The target is a DUF3630 family protein from Moritella, and the sequence used here may represent a single domain of it. The site is a largely helical surface on which exposed hydrophobic side chains lie among polar and charged ones, with loop residues at its margins. The binder is a nanobody (VHH) of 119 residues, numbered sequentially along the chain and not by an antibody convention. All structures and effects reported here come from a structural model and, though plausible, have not been verified by experiment.

Target sequence: MNTVESVINEIMFIAISRPDAIDITVEYSGVSDSLSVKVMPRGFDYINTTTESYEAAILYRTDVWLNEPGPMQTALEAKSKILELMATSVNVGVAA

Starting nanobody sequence: QVQLVESGGGLVQAGGSLRLSCAASGYTFRIYAMGWYRQAPGKERELVAGINVGDGRTYYADSVKGRFTISRDNAKNTVYLQMNSLKPEDTAVYYCAALANIDGFEIYWGQGTQVTVSS

Here is the predicted structure of the unmutated complex.
């Protein structure tokens, strides 16, 4: 039986794989009781960027609101998107 | 088509040790991460330990840090979980997991092996 927590644990396991082309960040906030998932290109230059360039570089971002209706669907969508981005990155390759 | 075969489970006294093994077999394929989940009756399946296949970086749940060690035999697609200082709350079915890209990225699961820790 899948729970929101089990899907979150799967996302963490996927993040451990540290795919070649993307950086996956997963962060829990006790203030908002939410899990933040963000995917960036691997090697993004955080020092020499603008806010506009940073926002444009985000490959995927979502929040899983654990104390509201619907966190399961959001968590499943996040898992699916991360796996899709991993596959796209492998197939395309990363020039840099 | 990926087969994950766990072994090494059993009954052990509290304070004892067990070593779990998981062998991945099937077609030639790249495995990106391997790890161990556990599920106690009436509880959620939880990630216990994971290892990055490429660089060997590990992850441990807080409840097992310092007691459990995951390791991998690079030549054999085999992962091990050394479980020391076992406690009754470690009682669960332990599942091997692997992230692979055979026909898309998916997490593959073994059938599980029972670990029972008696007090």
């Amino acid at each position: 039986m899948n729970t929101v927590e089990s899907v979150i644990n799967e996302i963490m396991f996927i993040a451990i794989s540290r795919p070649d082309a993307i950086d996956i960040t997963v962060e829990y906030s006790g203030v908002s009781d939410s899990l933040s998932v963000k995917v960036m290109p691997r090697g993004f230059d955080y020092i020499n960027t603008t806010t506009e360039s940073y926002e444009a570089a985000i490959l995927y971002r979502t929040d899983v609101w654990l104390n509201e209706p619907g966190p399961m669907q959001t968590a499943l969508e996040a898992k699916s998107k991360i796996l899709e981005l991993m596959a796209t990155s492998v197939n395309v390759g990363v020039a840099a | 088509q990926v087969q994950l075969v766990e072994s090494g489970g059993g009954l052990v006294q509290a304070g004892g040790s067990l070593r779990l093994s998981c062998a991945a077999s099937g077609y030639t394929f790249r495995i990106y991460a391997m790890g161990w989940y556990r599920q106690a009756p009436g509880k959620e399946r939880e990630l216990v330990a994971g290892i990055n296949v490429g660089d060997g970086r590990t992850y441990y749940a807080d409840s097992v840090k310092g007691r459990f060690t995951i390791s991998r035999d690079n030549a054999k697609n085999t992962v091990y979980l050394q479980m020391n200082s076992l406690k009754p709350e470690d009682t669960a079915v332990y599942y091997c997991a692997a992230l692979a890209n055979i026909d898309g990225f998916e997490i593959y699961w073994g059938q599980g092996t029972q670990v029972t820790v008696s007090s």

In the starting complex, target Phe13 is surrounded by nanobody Ala33, Tyr37, Leu47, Ala97 and Ile107, while Leu99 and Ile107 cover target Ile14. Framework Tyr37 hydrogen-bonds to the backbone of target Asn9, and framework Glu44 to target Thr3, although it also lies close to the like-charged target Glu5. CDR2 faces target residues 16 to 18, and CDR3 reaches a second helical segment spanning target residues 83 to 90. Substitutions are always in the nanobody. Each mutant is built on and compared with the reference, meaning the best design so far, which is initially the starting sequence.

Phe105→Trp alters the CDR3 residue that packs against target Leu83, Met86, Ala87 and Val90. The substitution is predicted to be neutral, and the reference is unchanged. The mutant cannot be placed on the target with confidence, so the contacts of the indole are unknown and do not explain the result. Tryptophan preserves aromatic character, but its extra bulk brings no evident advantage.

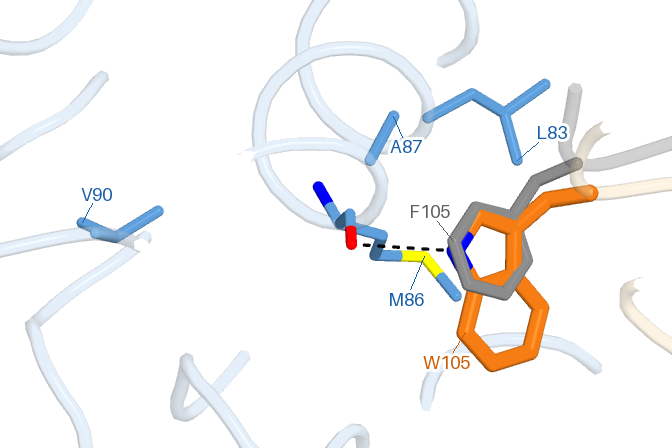
Phe105→Trp beside target Leu83, Met86, Ala87 and Val90, with the old side chain in gray, the new one in orange and target residues in blue. Dashes in these pictures mark polar contacts in a single prediction; the text goes by what most predictions agree on, which may be fewer bonds.

Asn52→Gln lengthens a CDR2 side chain that hydrogen-bonds to the backbone of target Ile16 and Ser17. This mutant is inferior by the score and is set aside. No reliable binding mode emerges for it. Backbone partners have little freedom to move, so an additional methylene may carry the amide past the position from which it can reach them.

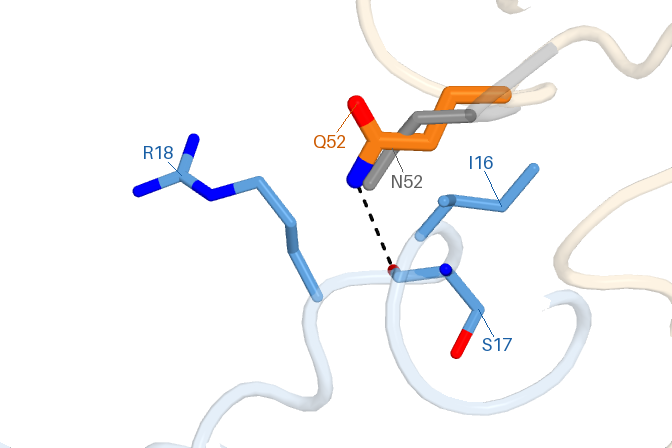
Asn52→Gln with target Ile16, Ser17 and Arg18.

Asn52→His replaces the same backbone-bonding amide with an imidazole. The change is predicted to be deleterious, and Asn52 stays in the reference. The placement of the nanobody is again uncertain. Histidine can donate and accept hydrogen bonds, but its rigid ring may be too bulky this close to the target main chain.

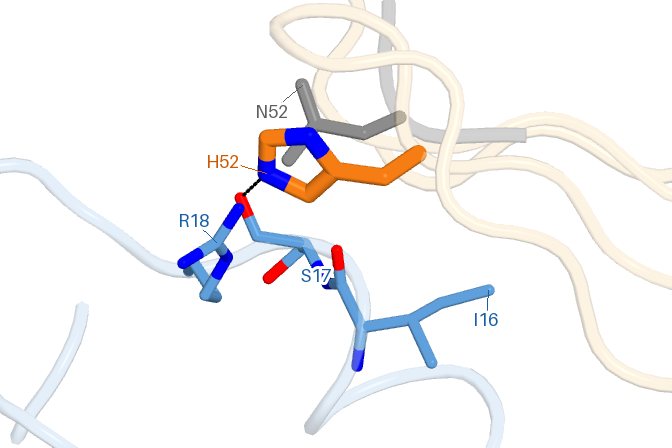
Asn52→His with target Ile16, Ser17 and Arg18.

Asn52→Ser exchanges that amide, with its bonds to target Ile16 and Ser17, for a short hydroxyl side chain. The mutant is superior by the score and becomes the reference. Ser52 hydrogen-bonds to the backbone of target Ser17 and packs against that residue, while the bond to Ile16 is lost. Together with the glutamine and histidine results, this suggests that space is limited here and that a close fit matters more than the number of hydrogen bonds.

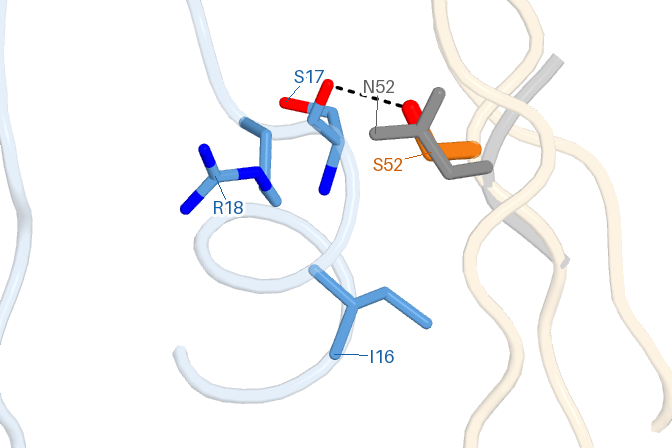
Asn52→Ser with target Ile16, Ser17 and Arg18.

Phe105→Ser removes the CDR3 ring that lies on target Leu83, Met86, Ala87 and Val90. The predicted effect is strongly deleterious, so Phe105 is kept. The model finds no dependable arrangement for this complex. A small polar side chain would leave the four nonpolar residues poorly covered, which plausibly explains why serine is costly where tryptophan is not.

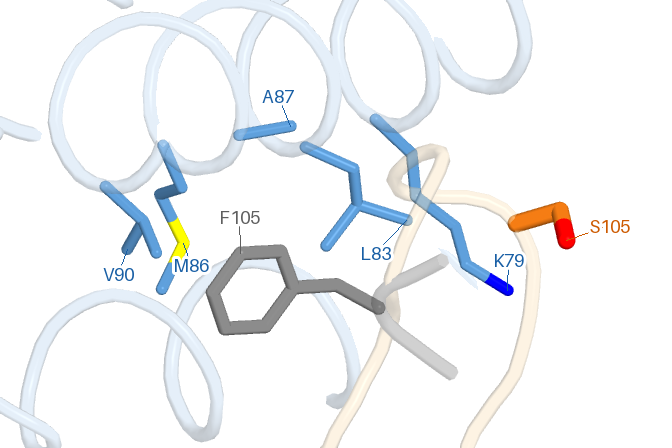
Phe105→Ser laid onto the reference pose, with target Lys79, Leu83, Met86, Ala87 and Val90.

Gly35→Ile adds a branched side chain at a CDR1 position that only grazes target Phe13. By the score the mutant is far inferior, and it is discarded. Its binding mode is not resolved. The absence of a side chain at position 35 probably leaves room for the Phe13 ring, so an isoleucine could obstruct the pocket even though it is hydrophobic.

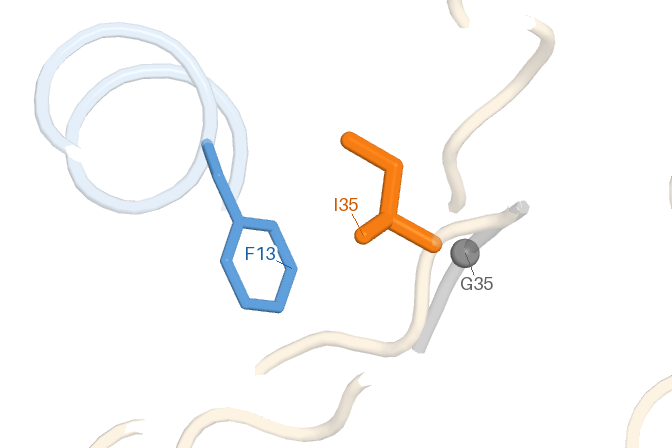
Gly35→Ile with target Phe13.

Ala33→Asp introduces a carboxylate in CDR1, where the alanine methyl group packs against target Phe13 and Ser17. This substitution is predicted to be strongly deleterious and is not retained. The mutant has no well-defined position on the target. Aspartate is both larger and charged, and stripping water from a carboxylate beside an aromatic ring is likely to be expensive, with target Arg18 apparently offering no adequate compensation.

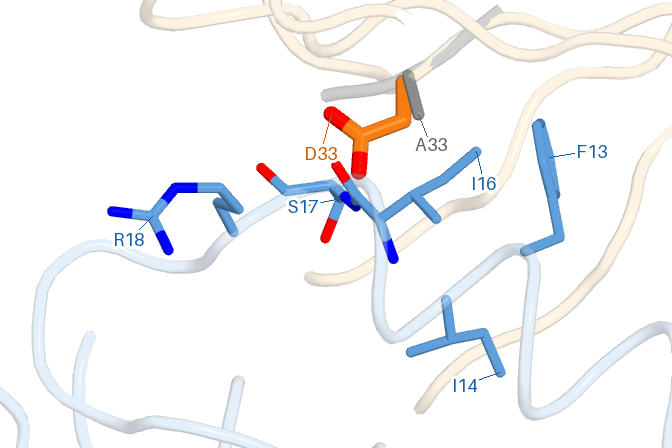
Ala33→Asp laid onto the reference pose, with target Phe13, Ile14, Ile16, Ser17 and Arg18.

Tyr59→Ser shortens the CDR2 residue that rests on target Ile16. The resulting design is far inferior by the score, and the reference stands. No trustworthy complex is obtained. Serine keeps a hydroxyl but lacks the ring, which suggests that the useful part of tyrosine is the broad nonpolar face it presents to Ile16.

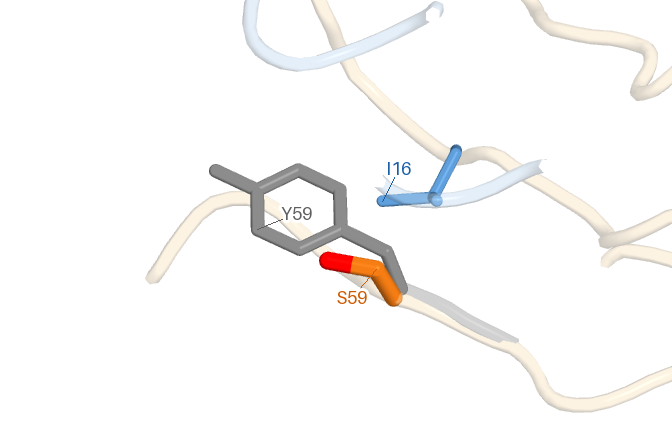
Tyr59→Ser laid onto the reference pose, with target Ile16.

Tyr59→Trp + Asn101→Phe enlarges the ring on target Ile16 and also replaces a CDR3 asparagine that has no persistent contact with the target. The pair is predicted to be beneficial, and both substitutions join Ser52 in the reference. Trp59 packs against target Met12 as well as Ile16, and Phe101 lies on target Ala87 and Val90, part of the patch that Phe105 contacts. Each substitution extends nonpolar contact, a reasonable explanation for the gain, but neither is tested alone and the credit cannot be divided.

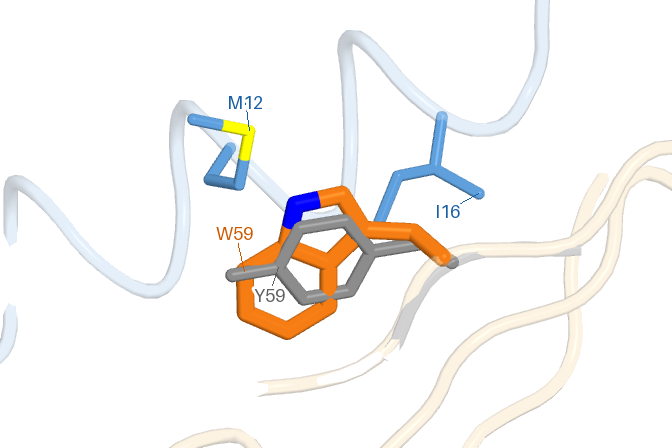
Tyr59→Trp with target Met12 and Ile16.

Arg57→Ser + Trp59→Phe changes two CDR2 residues: the arginine packs against target Arg18, bringing two positive charges together, and the tryptophan covers target Met12 and Ile16. The mutant is comparable to the reference by the score, and neither substitution is adopted. Phe59 still reaches both Met12 and Ile16, whereas Ser57 makes only marginal contact with Ile16 and Arg18. Relief of charge repulsion may be offset by lost packing at position 57 or by the smaller ring at position 59. The double mutant does not distinguish these possibilities.

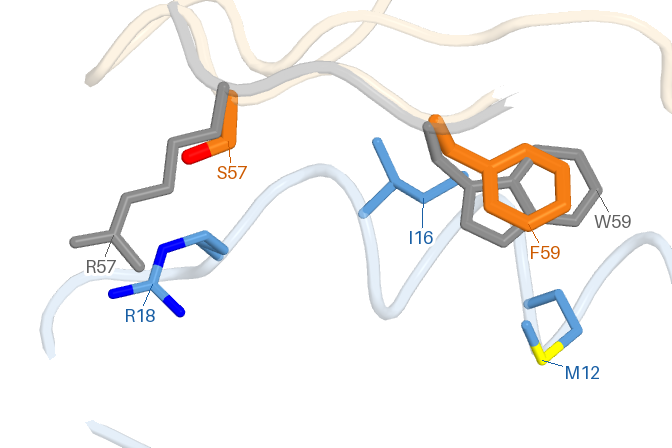
Arg57→Ser + Trp59→Phe with target Met12, Ile16 and Arg18.

Arg57→Phe replaces only the arginine that lies against the like-charged target Arg18, leaving Trp59 in place. This change is predicted to be beneficial and is carried forward. Phe57 continues to pack against Arg18 but carries no charge. An aromatic face is a good partner for both the aliphatic stem and the guanidinium group of arginine. The likely advantage is that repulsion is removed while contact is preserved, a combination that serine does not provide.

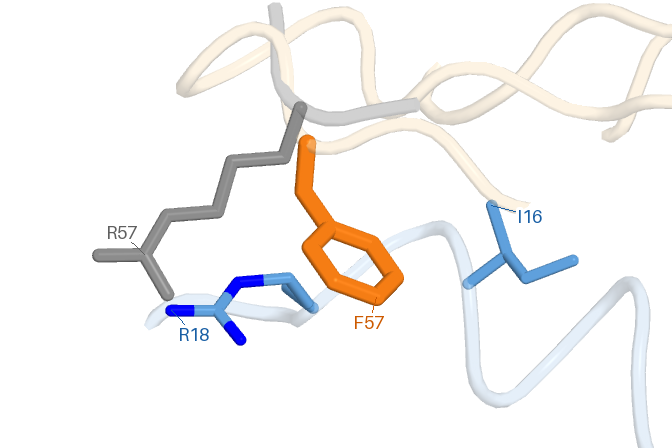
Arg57→Phe with target Ile16 and Arg18.

Tyr32→Trp enlarges a CDR1 ring that makes only glancing contact with target Ser17 and Val90. The score places this mutant above the reference as the superior design, and Trp32 is retained. The indole packs against target Pro19, Met86 and Val90, bridging the loop after the first helical segment and the hydrophobic face of the second. Its larger surface probably fills a space that tyrosine only borders.

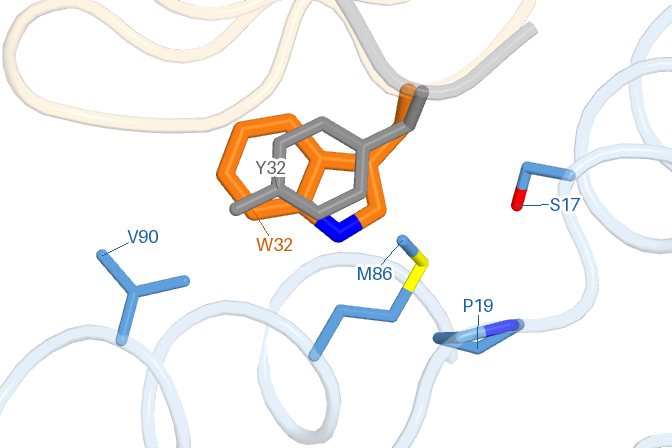
Tyr32→Trp with target Ser17, Pro19, Met86 and Val90.

Phe105→Leu puts an aliphatic side chain in place of the ring on target Leu83, Met86, Ala87 and Val90. It is predicted to be deleterious, and the reference keeps phenylalanine. Leu105 contacts Leu83 and Met86 but not Ala87 or Val90, and nanobody Phe101 also loses contact with Ala87. Nanobody Arg30 gains a salt bridge to target Asp20, and Leu99 now touches target Met86, but these evidently do not compensate. The series at position 105 suggests that hydrophobicity alone is insufficient and that a side chain of aromatic size is needed to span the patch.

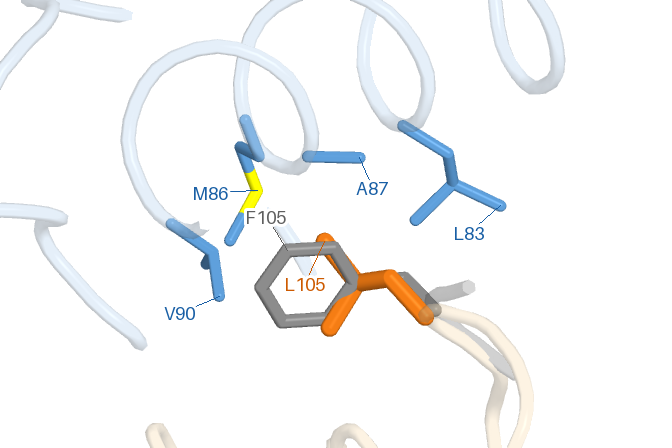
Phe105→Leu with target Leu83, Met86, Ala87 and Val90.

Ala97→Tyr places a large ring at the base of CDR3, where alanine packs against target Phe13. This mutant proves far inferior by the score and is dropped. The model cannot settle on a binding mode for it. As at positions 33 and 35, the small residue appears to shape the cavity for Phe13, and a tyrosine would probably compete for the same space.

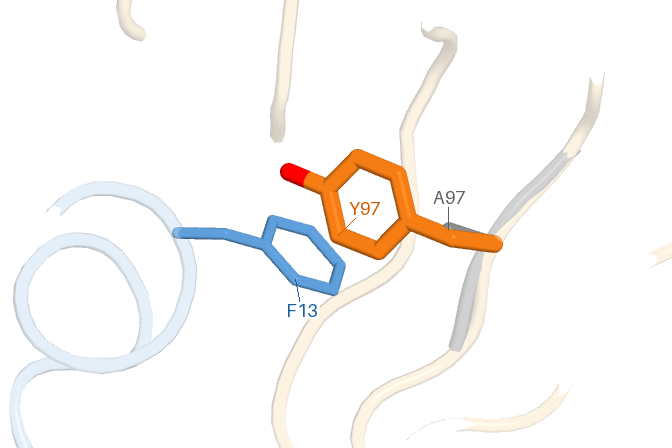
Ala97→Tyr laid onto the reference pose, with target Phe13.

Phe101→Trp expands the CDR3 ring that covers target Ala87 and Val90. The prediction is neutral, so Phe101 remains. Trp101 keeps both contacts and additionally reaches target Asn91. Phenylalanine may already cover the useful nonpolar surface, with the extension onto a polar neighbor adding little.

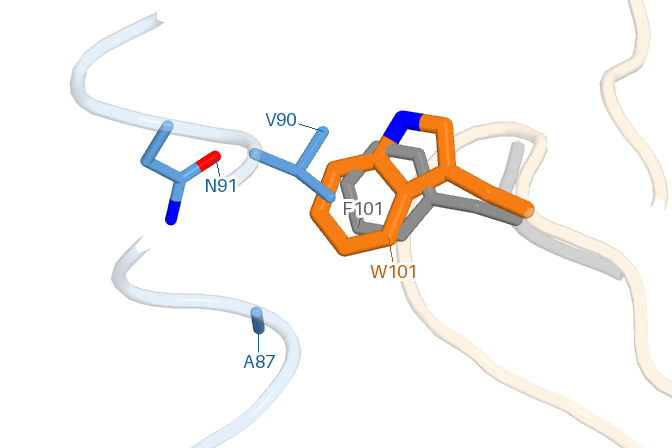
Phe101→Trp with target Ala87, Val90 and Asn91.

Trp32→Gln substitutes a flexible polar side chain for the CDR1 indole on target Pro19, Met86 and Val90. A strongly deleterious effect is predicted, and the substitution is rejected. Gln32 loses all three contacts and merely brushes target Ser17. Elsewhere, nanobody Asp55 ceases to pack against target Arg18, while Leu47 gains a backbone hydrogen bond to target Asn9. The result supports the inference that position 32 contributes through broad nonpolar contact.

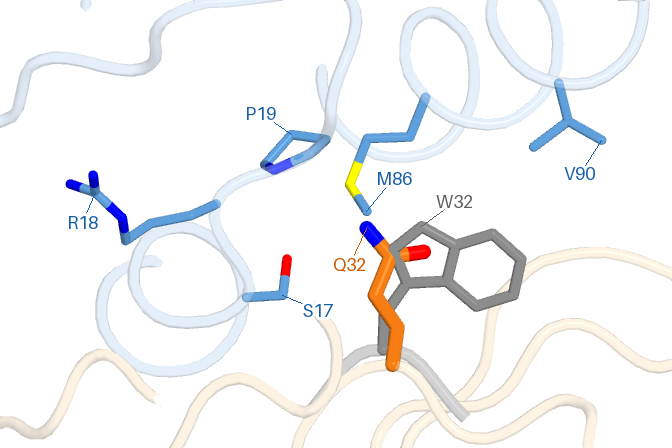
Trp32→Gln with target Ser17, Arg18, Pro19, Met86 and Val90.

The best design overall is the starting nanobody with Tyr32→Trp + Asn52→Ser + Arg57→Phe + Tyr59→Trp + Asn101→Phe. It is far superior to the start by the score, and its interface is modelled with confidence. In this complex Phe57 packs against both target Ile16 and Arg18, and nanobody Asp55 forms a salt bridge with Arg18. Trp59 remains on Ile16, although its earlier contact with Met12 is no longer evident.

Final nanobody sequence: QVQLVESGGGLVQAGGSLRLSCAASGYTFRIWAMGWYRQAPGKERELVAGISVGDGFTWYADSVKGRFTISRDNAKNTVYLQMNSLKPEDTAVYYCAALAFIDGFEIYWGQGTQVTVSS

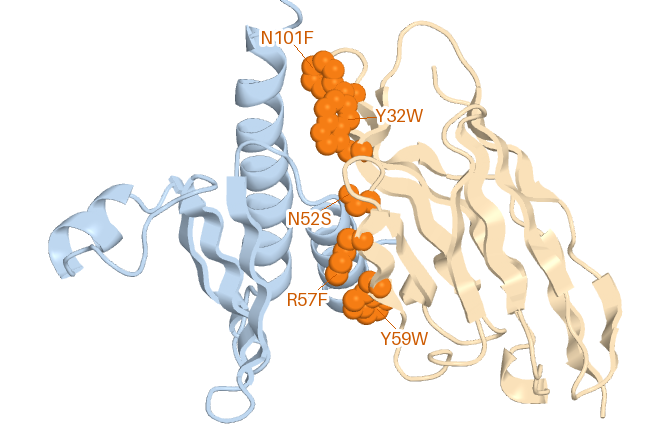
The whole final complex, with the target in pale blue, the nanobody in pale orange and side chains that differ from the start as orange spheres.

For this target, the predictions favor a binder that leaves room for Phe13 and covers the surrounding nonpolar surface with aromatic rings. Nanobody Ala33, Gly35 and Ala97 are best left small and uncharged, within a pocket completed by the untested Tyr37, Leu47 and Ile107. The target surface from Pro19 across to Leu83, Met86, Ala87 and Val90 is well served by Trp32, Phe101 and Phe105, with no predicted gain from tryptophan at the latter two positions. Target Ile16 calls for a ring at position 59, Arg18 for an uncharged aromatic at position 57, and the Ser17 backbone for a compact hydrogen-bonding residue such as Ser52. The predictions disfavor bulk or charge in the Phe13 pocket, larger side chains at position 52, a positive charge against Arg18, and smaller polar or aliphatic replacements for the rings that span the hydrophobic patches.